Mutating a nanobody against the toxin YafO

The target is YafO, an mRNA interferase toxin from Escherichia coli. The site in question is mostly helical, with a few strand and loop residues, and it mixes hydrophobic side chains with charged ones, most of them basic.

Target sequence: MRVFKTKLIRLQLTAEELDALTADFISYKRDGVLPDIFGRDALYDDSFTWPLIKFERVAHIHLANENNPFPPQLRQFSRTNDEAHLVYCQGAFDEQAWLLIAILKPEPHKLARDNNQMHKIGKMAEAFRMRF

Starting nanobody (VHH) sequence: EVQLVESGGGLVKPGGSLRLSCAASGFTFRFYDMAWFRQAPGKEREFVSAIDINGDTEYARSVKGRFTISRDNAKNSLYLQMNSLRAEDTAVYYCAAGGFWSDTLRSDEYEYWGQGTLVTVSS

All structures and binding outcomes here are computed predictions, and none comes from an experiment. Residues are numbered sequentially along each chain, not by an antibody scheme. Each mutant is built on and compared with the current lead, the best design so far, which at first is the starting nanobody.

The first mutation is I53H, in CDR2. The binder's Ile53 lies against the target's Lys123 and Met124 and makes a backbone hydrogen bond to Lys123. The mutant scores far below the current lead. It cannot be placed reliably on the target, so its new contacts are unknown. A polar ring may be a poor substitute for an aliphatic side chain beside a methionine and the hydrocarbon stem of a lysine.

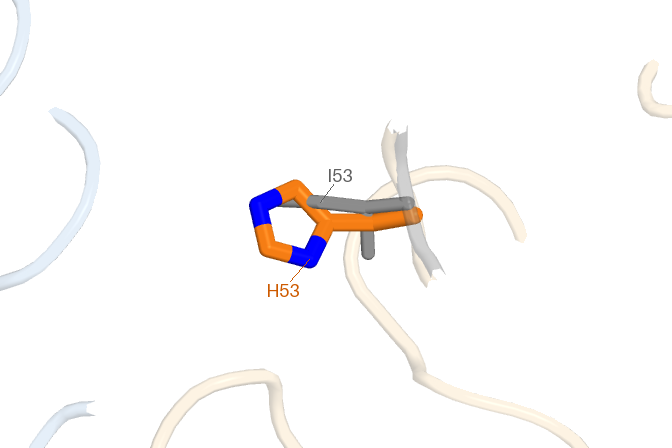
I53H with the old binder overlaid on the new pose, old side chain gray and new one orange; target residues, blue in other close-ups, are too distant to be drawn. In every panel, a dashed line is a polar contact in that particular model; the text goes by what most predictions agree on, which may be fewer bonds.

Y32E changes a CDR1 tyrosine that rests against the target's Arg131 and hydrogen bonds to it. Predicted binding is much weaker, and no dependable pose emerges. Glutamate could in principle pair with arginine, but it is shorter than tyrosine and has no flat ring, so it may reproduce neither the reach nor the packing.

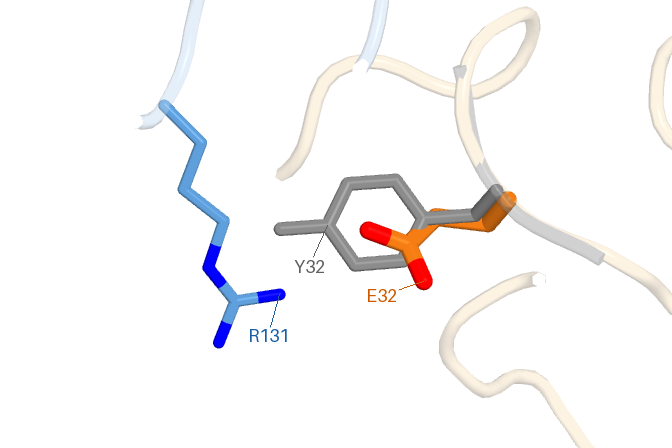
Y32E beside the target's Arg131.

The next mutant combines F31R, D56E and W101M. Phe31 in CDR1 covers the target's Glu126, Ala127 and Met130, and Asp56 in CDR2 forms a salt bridge with its Lys120. Trp101 in CDR3 sits among the target's Phe4, Phe128, Arg131 and Phe132, with a backbone hydrogen bond to Arg10. The predicted effect is strongly negative, and the binder's placement is uncertain. The loss of aromatic surface is a plausible cause, though no single mutation can be blamed.

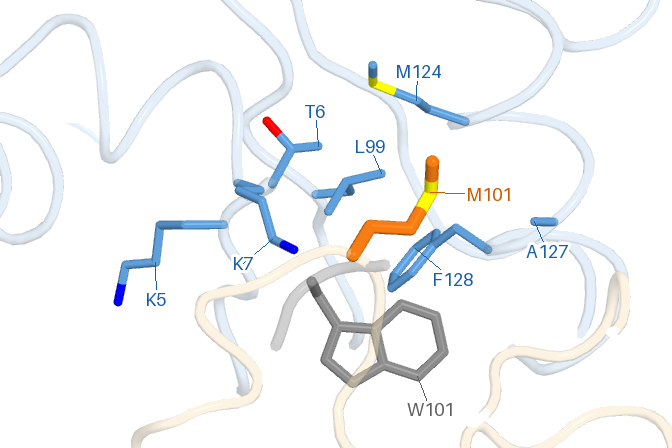
W101M with target residues including Thr6, Leu99, Met124 and Phe128.

N54E, G99W and W101K are tried together. Asn54 in CDR2 touches the target's Lys120 and hydrogen bonds to its backbone, Gly99 in CDR3 only grazes the target's Arg131, and Trp101 meets the cluster of target phenylalanines. This mutant is far inferior by the score and has no trustworthy pose. A lysine may be costly among those rings, and a tryptophan may not fit where glycine was.

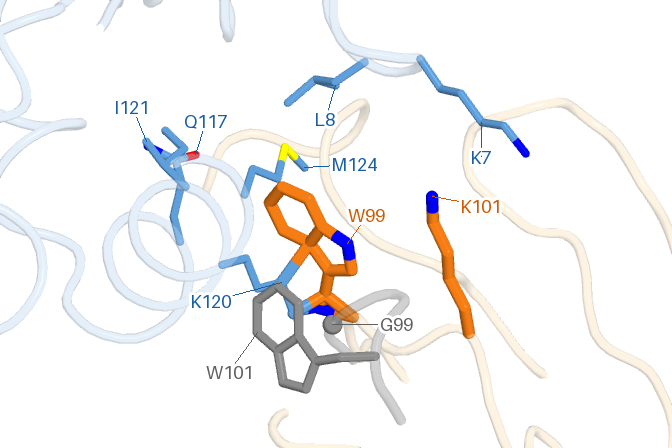
W101K and G99W, with the old binder overlaid on the new pose, near target residues including Lys7, Leu8, Lys120 and Met124.

F31N, on its own, replaces the ring lying across the target's Glu126, Ala127 and Met130 with a small amide. It scores below the current lead. Asn31 reaches only Ala127, which suggests that it covers too little of this helix. Elsewhere, the target's Lys7 loses a salt bridge with the binder's Glu58 and gains a contact with the binder's Thr104.

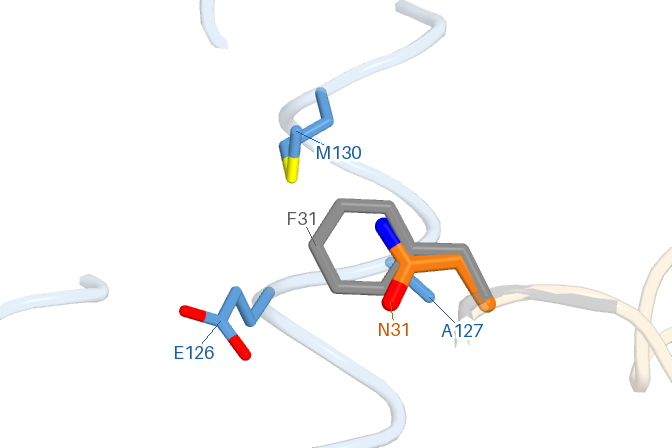
F31N with the target's Glu126, Ala127 and Met130.

D56M puts an uncharged side chain in place of the aspartate paired with the target's Lys120. Predicted binding is weaker, and the pose is too uncertain to read. Methionine cannot form a salt bridge, so the missing charge is the likely reason.

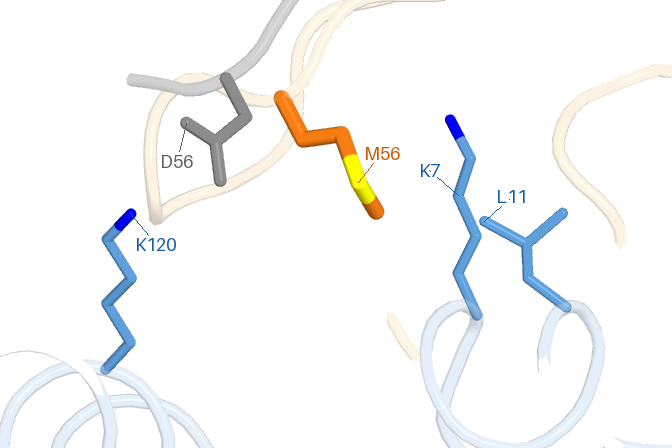
D56M with the target's Lys7, Leu11 and Lys120.

D56E lengthens that same partner of the target's Lys120 by a methylene group. The score is essentially unchanged, and the current lead stays. Glu56 keeps the salt bridge, while the target's Lys7 again trades the binder's Glu58 for Thr104. Taken with D56M, this suggests that charge matters more than length at position 56.

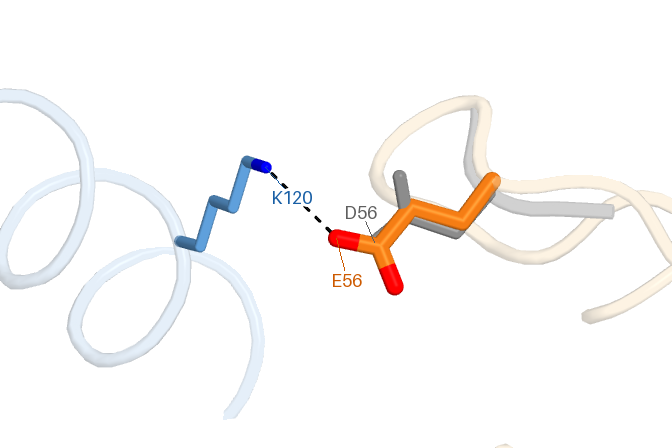
D56E beside the target's Lys120.

N54F, F100P and L105T come next. Asn54 is hydrogen bonded to the backbone of the target's Lys120. In CDR3, Phe100 touches the target's Thr6, Leu99, Met124, Ala127 and Phe128, while Leu105 has no lasting contact. Predicted binding is much stronger, and the mutant becomes the current lead with all three mutations.

Phe54 now lies along the target's Lys120, Lys123 and Met124. Pro100 keeps contact with Met124 and Ala127, and its backbone hydrogen bonds to that of the target's Lys7. The binder's Trp101 gains contact with Ala127, and its Arg30 comes close to the similarly charged Lys123. Meanwhile its Tyr32 stops resting against Arg131, and its Ile53 loses both the hydrogen bond to Lys123 and the contact with Met124. Proline may stiffen CDR3 in a suitable shape, and Phe54 may add useful nonpolar surface, but this mutant cannot separate their contributions.

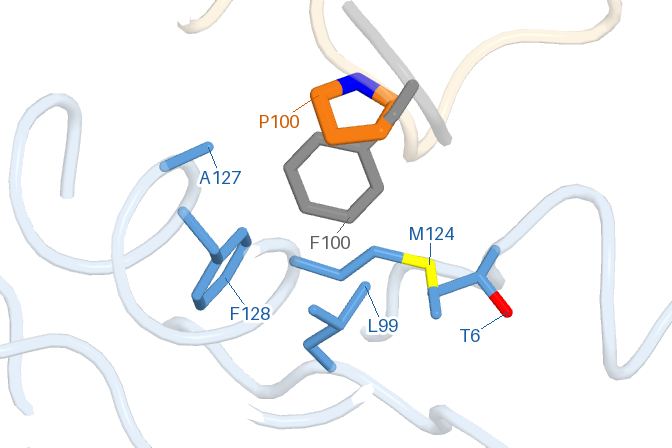
F100P with the target's Thr6, Leu99, Met124, Ala127 and Phe128.

F31M, F54A and P100Y alter all three CDRs. Phe31 covers the target's Glu126, Ala127 and Met130, Phe54 its Lys120, Lys123 and Met124, and Pro100 meets its Lys7, Met124 and Ala127. The mutant scores far below the current lead, with no reliable placement. Removing the rings at positions 31 and 54 while exchanging proline for a bulky residue may disturb both packing and loop shape.

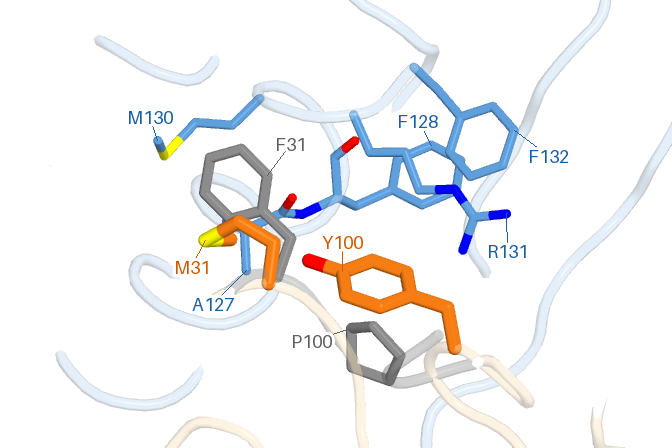
P100Y and F31M, with the old binder overlaid on the new pose, near the target's Ala127, Phe128, Met130, Arg131 and Phe132.

F54L swaps the ring lying along the target's Lys120, Lys123 and Met124 for a branched aliphatic group. The predicted effect is negative. Leu54 touches only Lys120, and the binder's Pro100 loses contact with Met124. The binder's Arg30 gains a salt bridge with Glu126, and its Tyr32 regains packing and a hydrogen bond with Arg131, but these apparently do not make up for the thinner coverage around Met124.

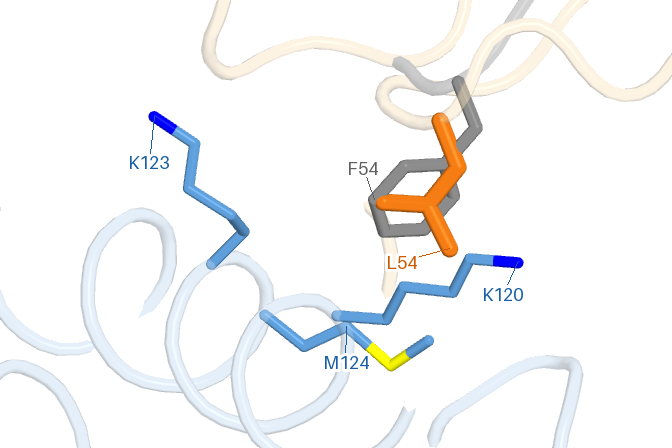
F54L with the target's Lys120, Lys123 and Met124.

F31H places a smaller, more polar ring where phenylalanine meets the target's Glu126, Ala127 and Met130. The mutant is superior by the score and becomes the current lead. His31 touches the same residues, so the contacts do not explain the gain. Histidine may keep the flat surface that asparagine lacks while sitting comfortably beside a glutamate.

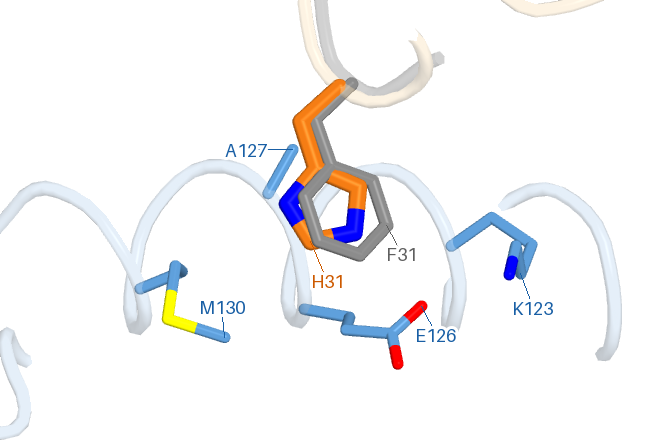
F31H with the target's Lys123, Glu126, Ala127 and Met130.

W101Y, D103Y and E109Y bring three tyrosines into CDR3. Trp101 is nestled against the target's Phe4, Ala127, Phe128, Arg131 and Phe132. Asp103 just brushes the target's Arg10, and Glu109 forms a salt bridge with it. Predicted binding is far weaker, and no clear pose is found. Tyrosine may fill the tryptophan's space poorly, and removing the acids takes away charge that complements Arg10. Either change could be responsible, or both.

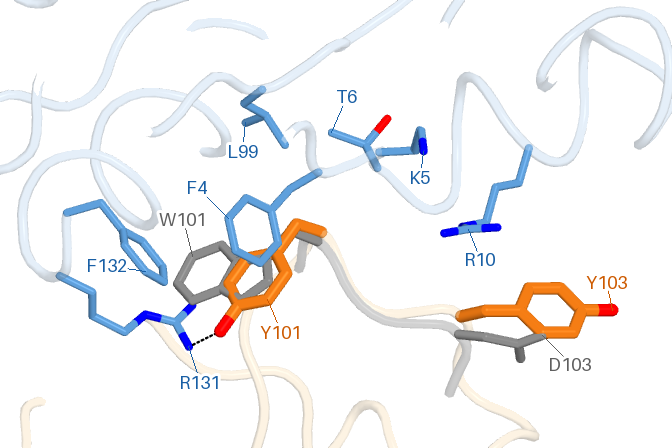
W101Y and D103Y with target residues including Phe4, Arg10, Arg131 and Phe132.

D108S changes a CDR3 aspartate that has no persistent contact with the target. The mutant scores below the current lead. Ser108 has none either, so direct contacts offer no explanation. The aspartate might support the loop's shape or add long-range attraction to a basic site.

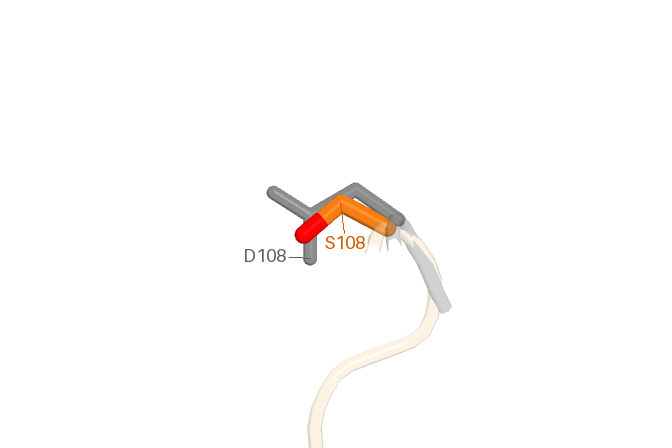
D108S, with no target residue near enough to be drawn.

Y110M replaces a nearby CDR3 tyrosine that also makes no stable contact with the target. The predicted effect is slightly positive, and the mutation is carried into the current lead. Met110 does not engage the target steadily either, so the small gain is unexplained by contacts and may be indirect.

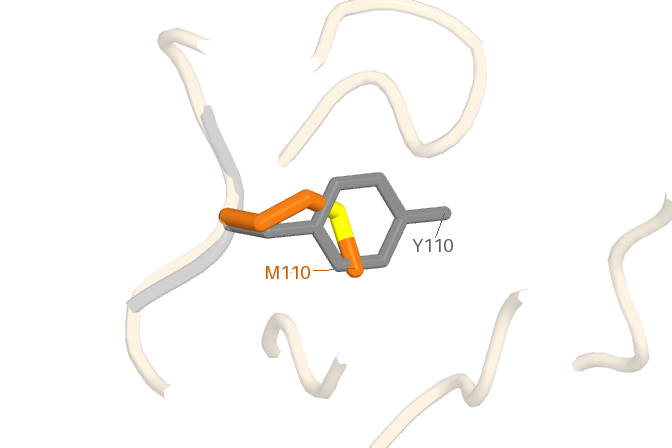
Y110M, with no target residue near enough to be drawn.

F54Q puts a flexible amide in place of the ring on the target's Lys120, Lys123 and Met124. The mutant scores about level with the current lead, which keeps Phe54. Gln54 leans on Lys120 and hydrogen bonds to its backbone, as the original asparagine does, and the binder's Ile53 recovers its backbone hydrogen bond to Lys123. The position seems to accept either broad aromatic packing or a hydrogen-bonding amide, whereas leucine offers neither. This also cautions against crediting Phe54 alone for the earlier large gain.

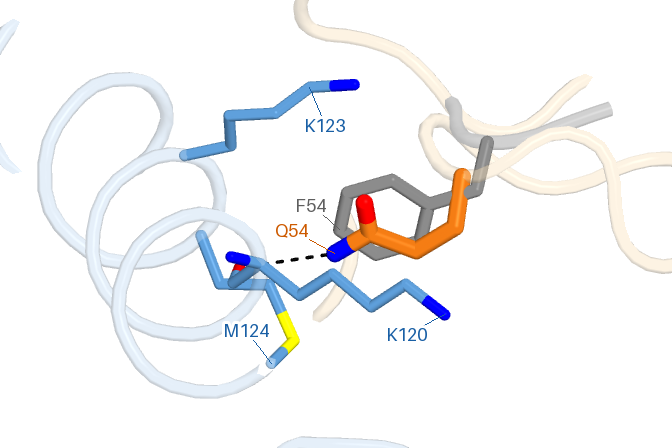
F54Q with the target's Lys120, Lys123 and Met124.

Another mutant joins I53W, W101L and D103Y. Ile53 rests on the target's Lys123, Trp101 occupies its phenylalanine cluster, and Asp103 lightly touches its Arg10. The result is far inferior by the score, and the complex cannot be modelled with confidence. Leucine may be too small at position 101, or tryptophan too large at position 53. Every mutant lacking Trp101 has fared very poorly, although each carries other mutations too.

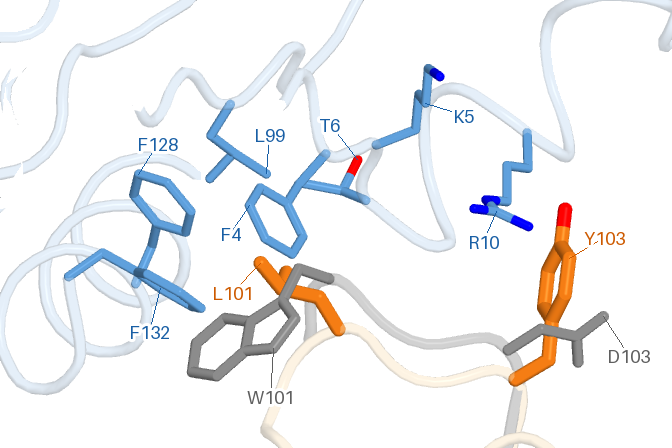
W101L and D103Y with target residues including Phe4, Arg10, Phe128 and Phe132.

H31F restores the original residue where histidine meets the target's Glu126, Ala127 and Met130. The predicted effect is roughly neutral, so His31 stays. Phe31 makes the same contacts. Since the reversal, now made alongside Met110, does not undo the earlier gain, histidine's advantage over phenylalanine is uncertain and may depend on the rest of the sequence.

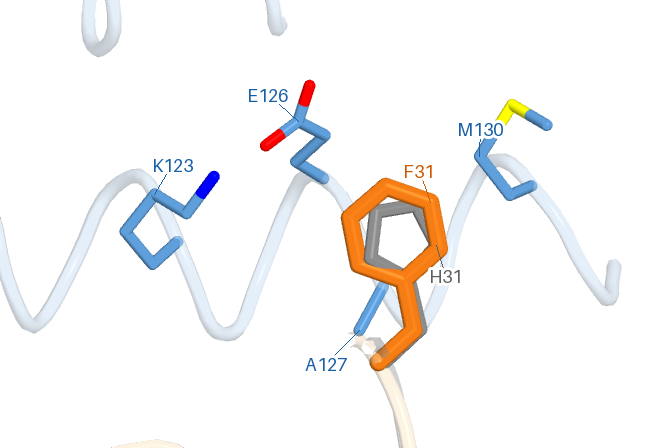
H31F with the target's Lys123, Glu126, Ala127 and Met130.

H31Y, D52Y and E111Y place a tyrosine in each CDR. His31 lies on the target's Glu126, Ala127 and Met130, while Asp52 and Glu111 form salt bridges with its Lys7 and Arg131, respectively. Predicted binding is much weaker. Tyr31 keeps the packing and adds a hydrogen bond to Glu126, but Tyr52 and Tyr111 merely rest against the basic residues, and the binder's Phe54 loses contact with Lys123. The binder's Glu58 and Asp103 now pair with Lys7, and its Tyr32 hydrogen bonds to Arg131. Losing the original salt bridges is a likely cost that these substitutes do not repay, though neither loss is tested alone.

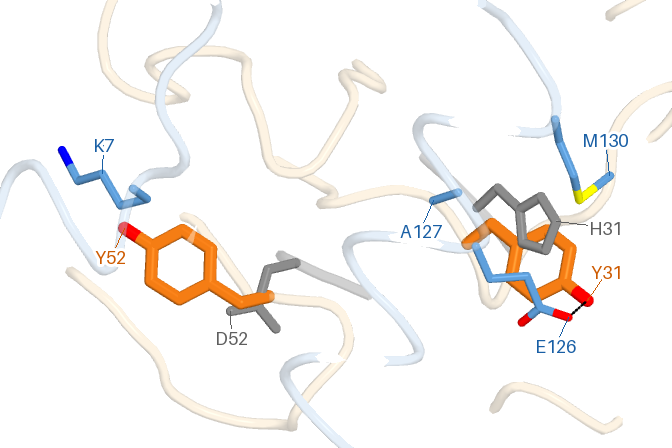
H31Y and D52Y with the target's Lys7, Glu126, Ala127 and Met130.

The best design overall is the lead established by Y110M. It carries F31H, N54F, F100P, L105T and Y110M, scores far above the starting nanobody, and has a confidently predicted interface.

Final sequence: EVQLVESGGGLVKPGGSLRLSCAASGFTFRHYDMAWFRQAPGKEREFVSAIDIFGDTEYARSVKGRFTISRDNAKNSLYLQMNSLRAEDTAVYYCAAGGPWSDTTRSDEMEYWGQGTLVTVSS

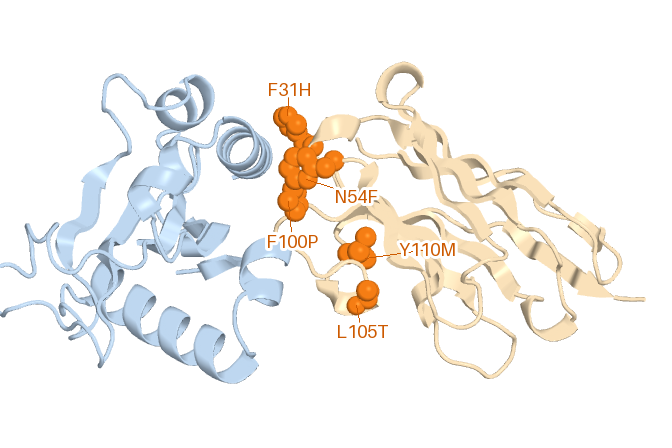
The whole final complex, with the target pale blue, the binder pale orange and the side chains that differ from the start as orange spheres.

The predictions favor a binder that covers YafO's hydrophobic patch and meets the surrounding basic residues with acids. At the center, they favor Trp101 against the target's Phe4, Ala127, Phe128, Arg131 and Phe132, with Pro100 beside it on Met124 and Ala127, although the evidence for both comes from combined mutations. Along the target helix, they favor a histidine or phenylalanine ring at binder position 31 over Glu126, Ala127 and Met130, isoleucine at position 53 against Lys123, and phenylalanine or glutamine at position 54 by Lys120.

Around that center, the favored design pairs the binder's Asp52, Glu109 and Glu111 with the target's Lys7, Arg10 and Arg131, respectively. The predictions also favor keeping an acid at position 56 and aspartate at 108, and slightly prefer methionine at 110, though none of these is among the final contacts. They disfavor asparagine at 31, glutamate at 32, histidine at 53 and leucine at 54, as well as combinations that replace Trp101 or exchange the salt-bridging acids for tyrosines.